# Changing a nanobody's contacts with a velvet domain: a case study

The target was a velvet domain-containing protein from Sordariaceae.

Target sequence: MSTSTSGGASFVVQPPEFILTEQNINILAVVRYGPLPPTLLPEDLHALLCLGNPDAKPLADRTVYPVQTGQGLAVTGVALPGEEDRHGAPYAFFLFHNAKFPKEGNYKVGISINEDKIDLTNLAQLWSREFTVGEVAGDMRRSPGEQRIIDKLKDAGVFGAN

Starting nanobody, numbered sequentially along the chain: EVQLVESGGGLVQAGESLRLSCAASGSTFSILATGWYRQPPGKQREGVAAILVFNRKMYAESVKGRFAISKANAKNTVYLQMNSLRPEDTAVYYCKVYTYFTAYWGQGTQVTVSS

Folding the sequences together gives this model.
Amino acid sequence: MSTSTSGGASFVVQPPEFILTEQNINILAVVRYGPLPPTLLPEDLHALLCLGNPDAKPLADRTVYPVQTGQGLAVTGVALPGEEDRHGAPYAFFLFHNAKFPKEGNYKVGISINEDKIDLTNLAQLWSREFTVGEVAGDMRRSPGEQRIIDKLKDAGVFGAN
Amino acid sequence: EVQLVESGGGLVQAGESLRLSCAASGSTFSILATGWYRQPPGKQREGVAAILVFNRKMYAESVKGRFAISKANAKNTVYLQMNSLRPEDTAVYYCKVYTYFTAYWGQGTQVTVSS
Repeated sequence: MSTSTSGGASFVVQPPEFILTEQNINILAVVRYGPLPPTLLPEDLHALLCLGNPDAKPLADRTVYPVQTGQGLAVTGVALPGEEDRHGAPYAFFLFHNAKFPKEGNYKVGISINEDKIDLTNLAQLWSREFTVGEVAGDMRRSPGEQRIIDKLKDAGVFGAN
Repeated sequence: EVQLVESGGGLVQAGESLRLSCAASGSTFSILATGWYRQPPGKQREGVAAILVFNRKMYAESVKGRFAISKANAKNTVYLQMNSLRPEDTAVYYCKVYTYFTAYWGQGTQVTVSS
């Protein structure tokens, strides 16, 4: 279930296509970047989330942005066991979870992946599929591949300290 | 769009201090990361100090302990306090701010440190 890919980054889990207003979304999105060279650790990367309109233009109106519990709109990368490339090089995974959308609308999320160093290096940018926040509940079922990654994120403890 | 204006540069003697300021105007987005860079005469631009996401501060080894970066979010302003200046700190200093998908650069301010 691969979607948009840019510069070595891809969504592993896309946002649900339909989200109820004020619904707590346990998993909003998971992005993968890599494979990583030996000099780069997942912990040296962070991903930033912005909200955009369906034309993939960032929204300046902060009142439409999701409210999150336990994490902000920036997350640190993590490696997952068994998710290396065929040469053993790891990928960095970025989980955005525990989000609520306060206002109805049609949106995309934009993710930028950055190296955590003095030069402020952007490594990749990508946009999700379009999704709708409103009065229609979404199908939260996951493919086997998505569920495998979600289970590994749970085992790694990245769903927060609670 | 964001415009950045640096100020506070000038000519000083070795051992003295300067404070650089970088004011962002026109921004309605939060500044997510910010930094100061410098370009010494005849050399490539290099990073000097940064405030990264999660308010992590980083410094180039050559300025560690002498320079301090800070920000005043209410004023959309980034500062670089430069103490114990040396002739090798002579450069054009640039600020950079990073929003979600876009980095913005200032036009630079000259710092000249005479021996």

Every structure and every verdict on binding below was computed, not measured in an experiment.

## 1. L52V + R56L

Adding L52V + R56L to the binder was predicted to make binding weaker, so the starting design remained the baseline. Both positions lie in CDR2. L52 had packed against the target's D116 and K117, whereas V52 touched L120 instead. R56 had formed a salt bridge with D116, and L56 found no lasting partner on the target. Losing that charge pair probably hurt, since leucine cannot answer an acidic residue, but the trial did not separate the two changes.

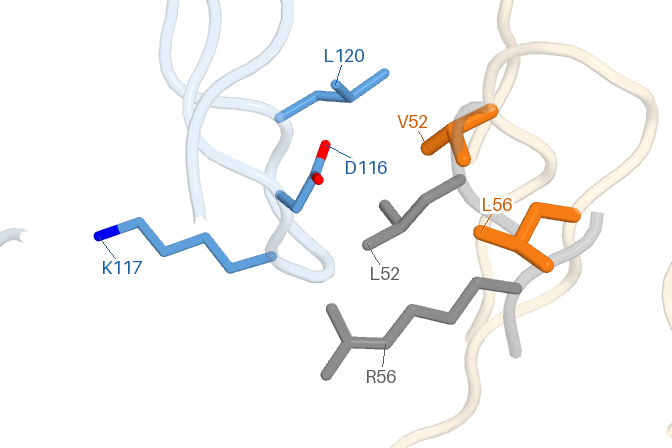
L52V + R56L, with the old side chains in gray, the new ones in orange and the target's D116, K117 and L120 in blue. Dashes in these pictures mark polar contacts in a single prediction; a bond that most other predictions lack is treated as absent in the text.

## 2. L52N + Y100F

Applied to the baseline, L52N + Y100F was predicted to be beneficial for binding the target, and both changes were carried forward. In CDR2, L52 had packed on D116 and K117 of the target; N52 made a hydrogen bond to D116. In CDR3, Y100 had packed on L49 and C50 and used its backbone to hydrogen-bond S112. F100 kept only the packing on C50. Nearby, the binder's A50, F54 and M58 gained contacts with L120, H46 and I118 respectively. A polar side chain facing D116 is a plausible source of the gain, though the credit could not be divided.

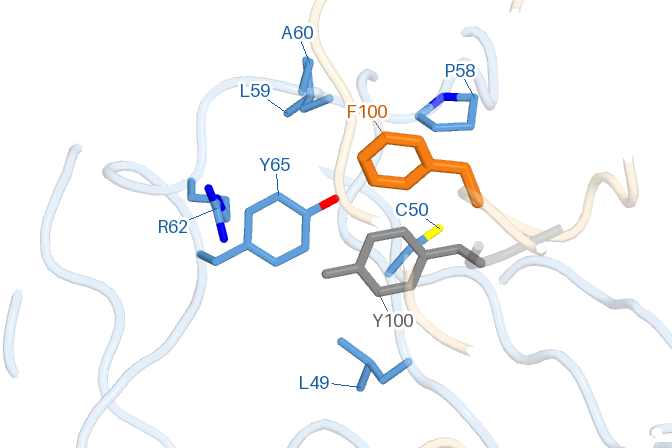
Y100F, shown with the target's L49, C50, P58, L59, A60, R62 and Y65.

## 3. F29Y + Y98W

The F29Y + Y98W substitution was predicted to reduce affinity for the target, and the baseline stood. In CDR1, F29 had no lasting contact in the current baseline, while Y29 packed on the target's A60. In CDR3, Y98 had packed on L120 and hydrogen-bonded its backbone; W98 kept both interactions and added packing on I118 and D119. The binder also shifted on the target. Its A50 lost L120 and V53 lost L48, while F54 gained T76 and M58 gained D116. The contacts at the changed positions grew, so they do not explain the poorer prediction.

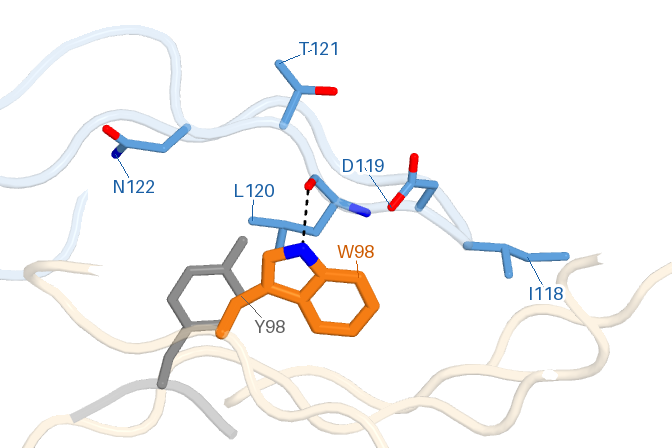
Y98W, shown with the target's I118, D119, L120, T121 and N122.

## 4. F29Y + S30Y + F54L + R56K

Adding F29Y + S30Y + F54L + R56K to the binder was expected to make binding tighter, and all four changes entered the baseline. In CDR1, Y29 packed on the target's R62, where F29 had held nothing steadily. S30 had hydrogen-bonded R62; Y30 instead packed on C50, P58 and Y65, with hydrogen bonds to Y65 and to the backbone of L59.

In CDR2, L54 kept F54's packing on A74 and V75, exchanging H46 for T76. R56 had lacked a steady contact in this baseline, but K56 formed a salt bridge with D44, hydrogen-bonded the backbone of E43 and packed on D116. The binder shifted again, so these effects cannot be ranked. The larger aromatic surface at 30 and the positive charge beside acidic residues both offer reasonable explanations.

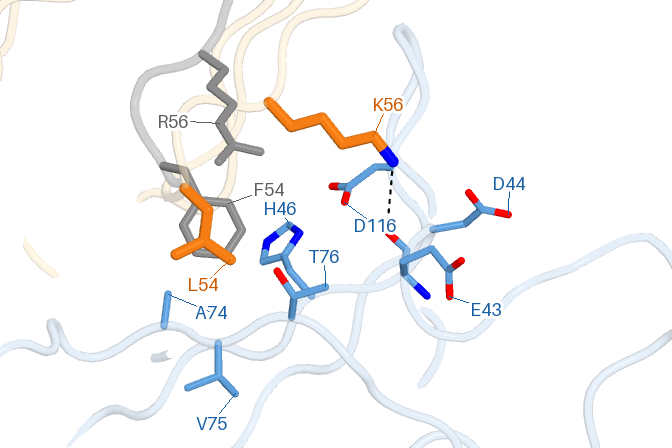
F54L and R56K, shown with the target's E43, D44, H46, A74, V75, T76 and D116.

## 5. Y59N + Y98H

Applied to the baseline, Y59N + Y98H was predicted to be neutral for binding the target, and neither change was kept. Y59, in CDR2, lay at the margin of the interface near the target's I118, and N59 did the same. In CDR3, Y98 had hydrogen-bonded D119 and the backbone of L120 while packing on both residues; H98 retained only the packing on L120. The binder's Y37 picked up packing on D119, which may have offset part of that loss.

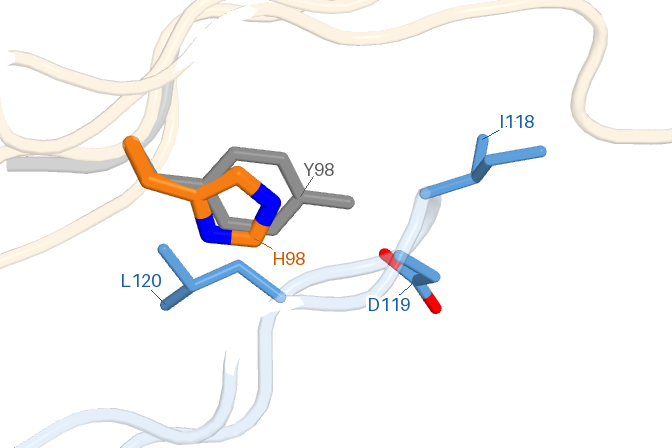
Y98H, shown with the target's I118, D119 and L120.

## 6. K56D + Y98W

The K56D + Y98W substitution was predicted to reduce affinity for the target by a large margin, and the baseline was unchanged. In CDR2, K56 had paired with D44, hydrogen-bonded the backbone of E43 and packed on D116. D56 gave up those interactions and placed a negative charge close to D116. In CDR3, W98 kept Y98's packing on D119 and L120 and its hydrogen bond to the backbone of L120, added I118, and lost the hydrogen bond to D119. Repulsion between like charges at position 56 is the likeliest contributor, although W98 was tested alongside it.

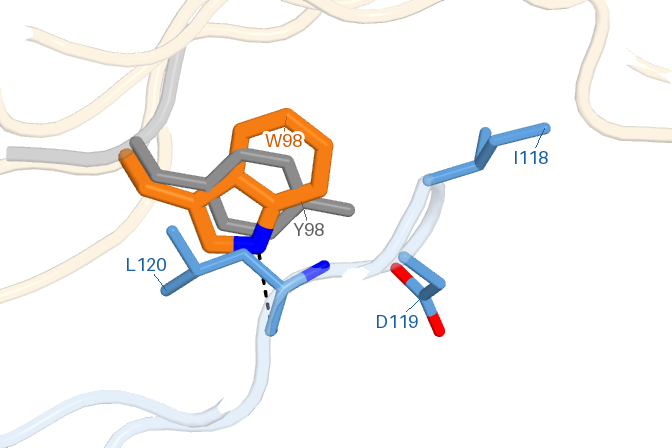
Y98W, shown with the target's I118, D119 and L120.

## 7. N52T + F100S

Adding N52T + F100S to the binder was predicted to make binding weaker, and the baseline held. In CDR2, N52 had hydrogen-bonded the target's H46 and D116; T52 packed on both without those bonds. In CDR3, F100 had packed across C50, G110, I111, S112, Q125 and W127. S100 lost that packing but formed a hydrogen bond to S112, and the backbone bond from position 100 to Q125 survived. Serine is too small and polar to replace the phenyl ring's nonpolar surface, which probably mattered, though the change at 52 may have contributed.

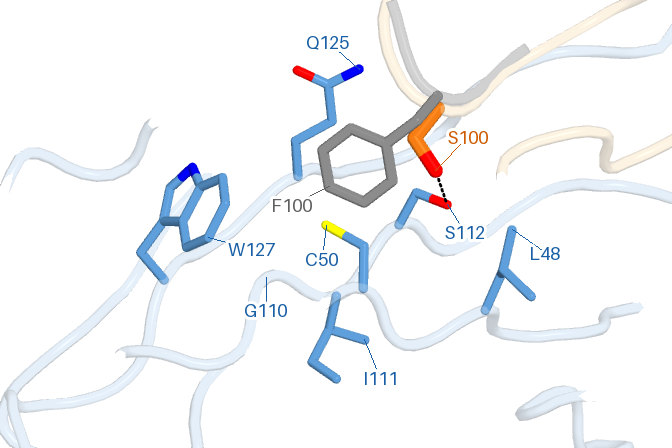
F100S, shown with the target's L48, C50, G110, I111, S112, Q125 and W127.

## 8. Y29F + I31V + N52S + A103T

Applied to the baseline, Y29F + I31V + N52S + A103T was predicted to be strongly detrimental to binding the target, and none of the four was adopted. In CDR1, Y29 had packed on the target's R62, but F29 was left at its edge; I31 had only grazed L48, and V31 held nothing steadily. In CDR2, N52's hydrogen bonds to H46 and D116 disappeared with S52. Position 103, in CDR3, made no steady contact before or after.

The unchanged Y30 also lost its packing on C50 and its hydrogen bonds to Y65 and the backbone of L59. The loss of polar contacts at 52 and 30 fits the prediction, but no single change can be blamed.

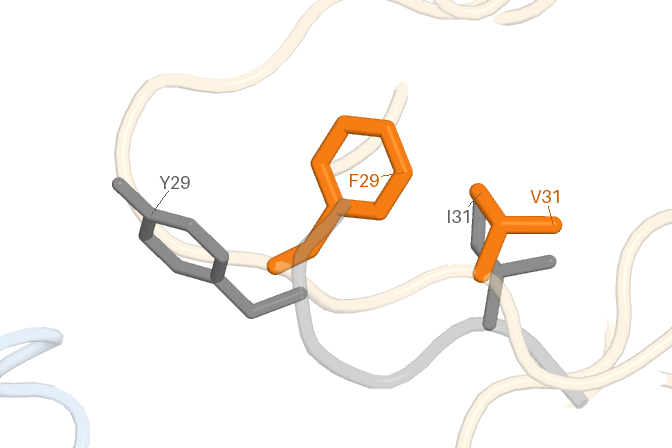
Y29F and I31V, with the old binder laid onto the new pose and no target residue close enough to be drawn.

## 9. Y29S + Y30R

The Y29S + Y30R substitution was predicted to reduce affinity for the target, leaving the baseline in place. Both residues sit in CDR1. S29 still packed on the target's R62, as Y29 had. R30 kept the hydrogen bond to the backbone of L59 but lost Y30's packing on C50, P58 and Y65 and its hydrogen bond to Y65. Elsewhere, the binder's L32 left L120 and F100 left W127. The missing aromatic surface at position 30 is a reasonable suspect, since arginine's charge does not replace it.

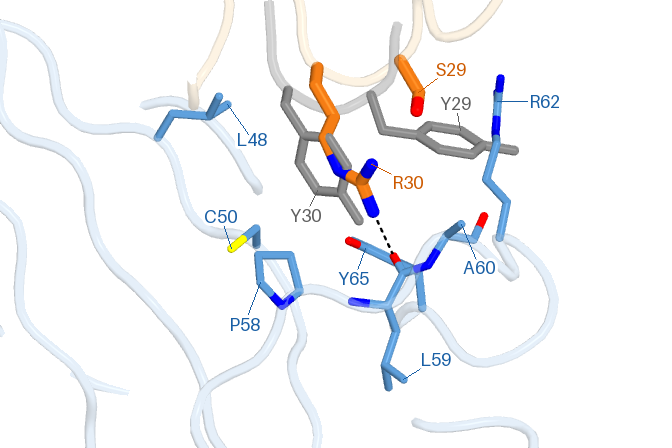
Y29S and Y30R, shown with the target's L48, C50, P58, L59, A60, R62 and Y65.

## 10. Y30V + A33V + K56N + F100I

Adding Y30V + A33V + K56N + F100I to the binder was predicted to make binding much weaker, and the baseline remained. In CDR1, V30 only skirted R62 and Y65, losing Y30's packing and hydrogen bonds, while V33 gained packing on the target's L120. In CDR2, N56 held none of K56's contacts with E43, D44 and D116. In CDR3, I100 packed on L49, C50, G110 and S112 but no longer reached I111, Q125 or W127 with its side chain; its backbone bond to Q125 persisted. The combined loss of aromatic surface and positive charge probably outweighed the small gain at 33.

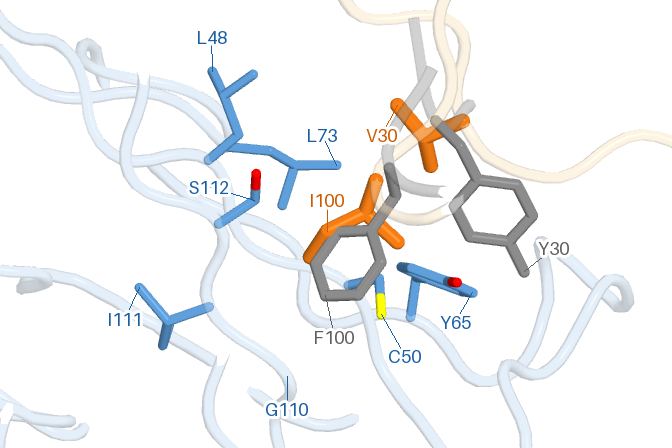
Y30V and F100I, shown with the target's L48, C50, Y65, L73, G110, I111 and S112.

## 11. Y59Q + Y98L

Applied to the baseline, Y59Q + Y98L was predicted to be neutral for binding the target, so it was not carried forward. Q59 in CDR2 stayed at the fringe near the target's I118, just as Y59 had. In CDR3, Y98 had bonded to D119 and the backbone of L120; L98 lost both hydrogen bonds and packed on N114, L120 and T121. New nonpolar contact may have compensated for the lost polar ones.

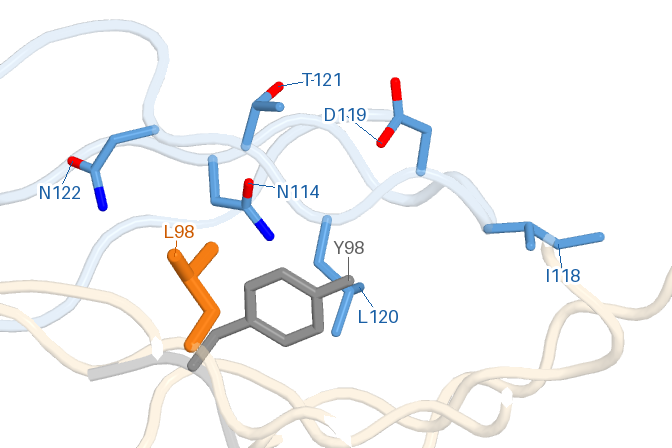
Y98L, shown with the target's N114, I118, D119, L120, T121 and N122.

## 12. Y30K + F100I

The Y30K + F100I substitution was predicted to reduce affinity for the target greatly, and the baseline stayed put. In CDR1, K30 merely approached L48, abandoning Y30's packing on C50, P58 and Y65 and its hydrogen bonds. In CDR3, I100 packed on L48, C50 and S112, a narrower footprint than F100's, while retaining the backbone bond to Q125. Y29 gained a hydrogen bond to the backbone of the target's A60. Lost aromatic packing at both changed positions is the probable cause, in shares that cannot be assigned.

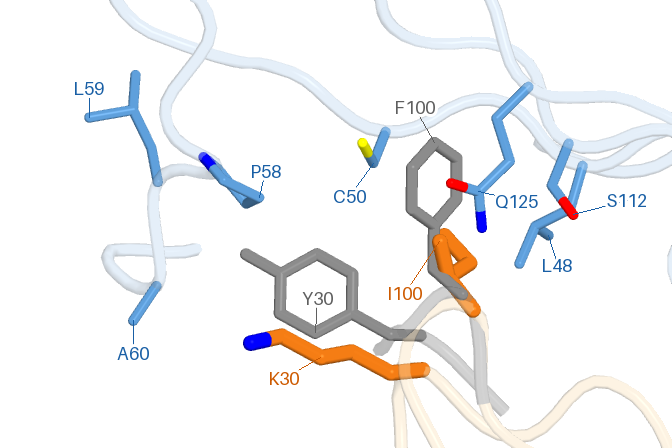
Y30K and F100I, shown with the target's L48, C50, P58, L59, A60, S112 and Q125.

## 13. I31V + Y98W

Adding I31V + Y98W to the binder was predicted to make binding tighter, and both changes joined the baseline. In CDR1, V31 stayed at the edge of the target's L48, as I31 had. In CDR3, W98 preserved the packing on D119 and L120 and the hydrogen bond to the backbone of L120, but not Y98's bond to D119. The binder's Y37 gained packing on D119 and lost its hydrogen bond to the backbone of I118. These modest exchanges do not clearly explain the improvement.

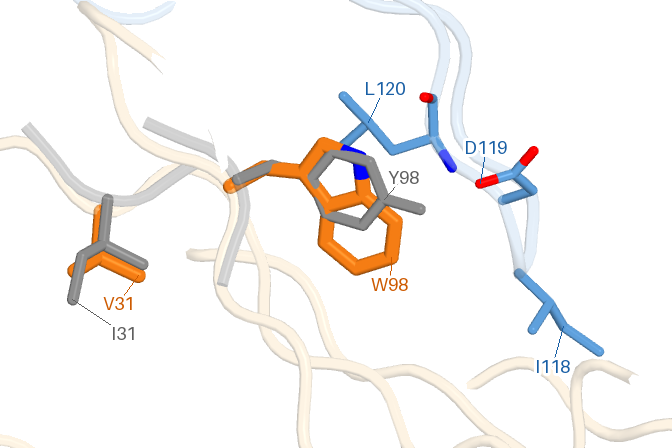
I31V and Y98W, shown with the target's I118, D119 and L120.

## 14. T99L + T102G

Applied to the baseline, T99L + T102G was predicted to be beneficial for binding the target, and both changes were kept. These CDR3 positions had no steady target contact before or after. The only differences recorded at the interface were losses: the binder's L32 gave up packing on N114 and L120. The contacts therefore offer no explanation for the gain.

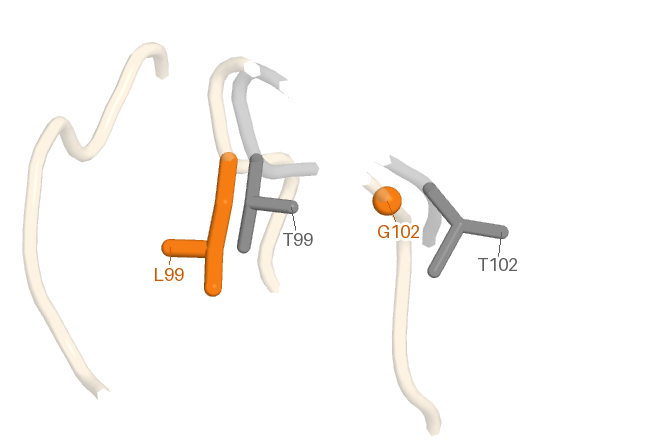
T99L and T102G, with no target residue close enough to be drawn.

## 15. A50E + Y59V

The A50E + Y59V substitution was predicted to be neutral with respect to affinity for the target, and the baseline did not change. Both positions are in CDR2. A50 had packed on the target's I118; E50 also packed on L120 and hydrogen-bonded the backbone of D119 and L120. V59 remained at the margin near I118. The new bonds brought no predicted benefit, perhaps because glutamate adds negative charge near acidic D119.

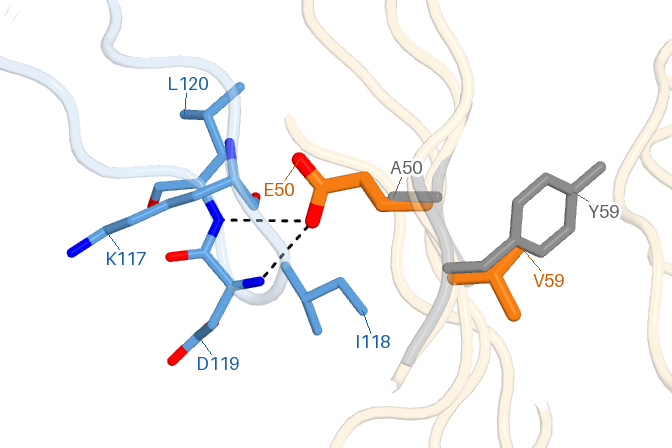
A50E and Y59V, shown with the target's K117, I118, D119 and L120.

## 16. Y29L + Y30R + V31L + F100Y

Adding Y29L + Y30R + V31L + F100Y to the binder was predicted to make binding much weaker, and the baseline was retained. In CDR1, Y29 had packed on the target's A60 and R62, and Y30 on L48, C50 and Y65 with hydrogen bonds to the backbone of L51 and L59. L29 and R30 held no steady contacts, and L31 only neared R62. In CDR3, F100's broad packing shrank to L48 and C50 with Y100, which gained a backbone bond to Q125. The loss of both CDR1 aromatics probably contributed, alongside the reduced packing at 100.

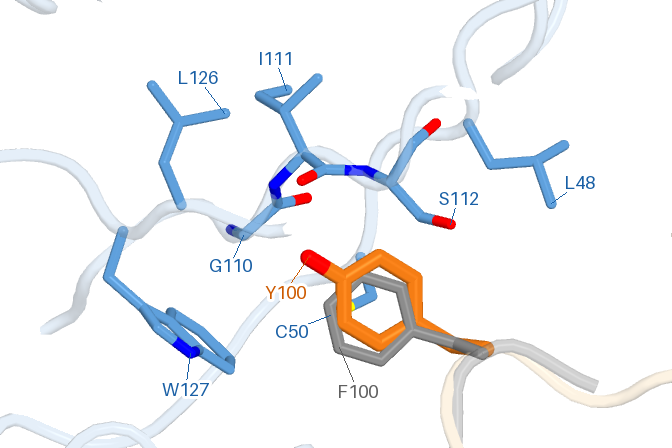
F100Y, shown with the target's L48, C50, G110, I111, S112, L126 and W127.

## The final design

The baseline from trial 14 was the best overall, with predicted binding far better than the starting design's.

Final nanobody: EVQLVESGGGLVQAGESLRLSCAASGSTYYVLATGWYRQPPGKQREGVAAINVLNKKMYAESVKGRFAISKANAKNTVYLQMNSLRPEDTAVYYCKVWLFFGAYWGQGTQVTVSS

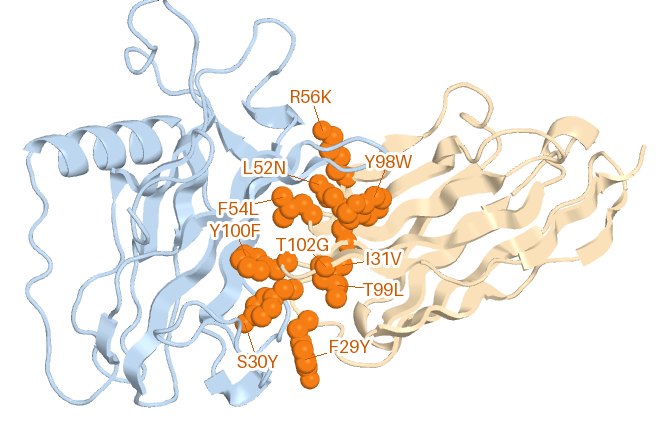
The whole final complex, with the target in pale blue, the binder in pale orange and the side chains that differ from the start as orange spheres.

## What this target wants from a binder

The predictions favor an aromatic anchor at each end of the interface. At position 100, phenylalanine suits the pocket around C50, G110, I111 and W127; tyrosine, serine and isoleucine all appeared in weaker combinations. At position 30, tyrosine combines packing with hydrogen bonding near C50, L59 and Y65, while arginine, valine and lysine lost most of that. Tyrosine at 29 adds contact with R62, though its benefit was never isolated.

CDR2 should meet the acidic patch of E43, D44 and D116 with lysine at 56 and asparagine at 52. Negative charge at 56 is the clearest thing to avoid, and neutral residues there also fared poorly in company. Leucine at 54 fits beside A74, V75 and T76.

Position 98 is more forgiving: histidine and leucine were neutral in their pairings, and tryptophan's result depended on its companions. Position 59 tolerated several side chains. The gain from L99 and G102 is worth keeping, but its cause remains unknown.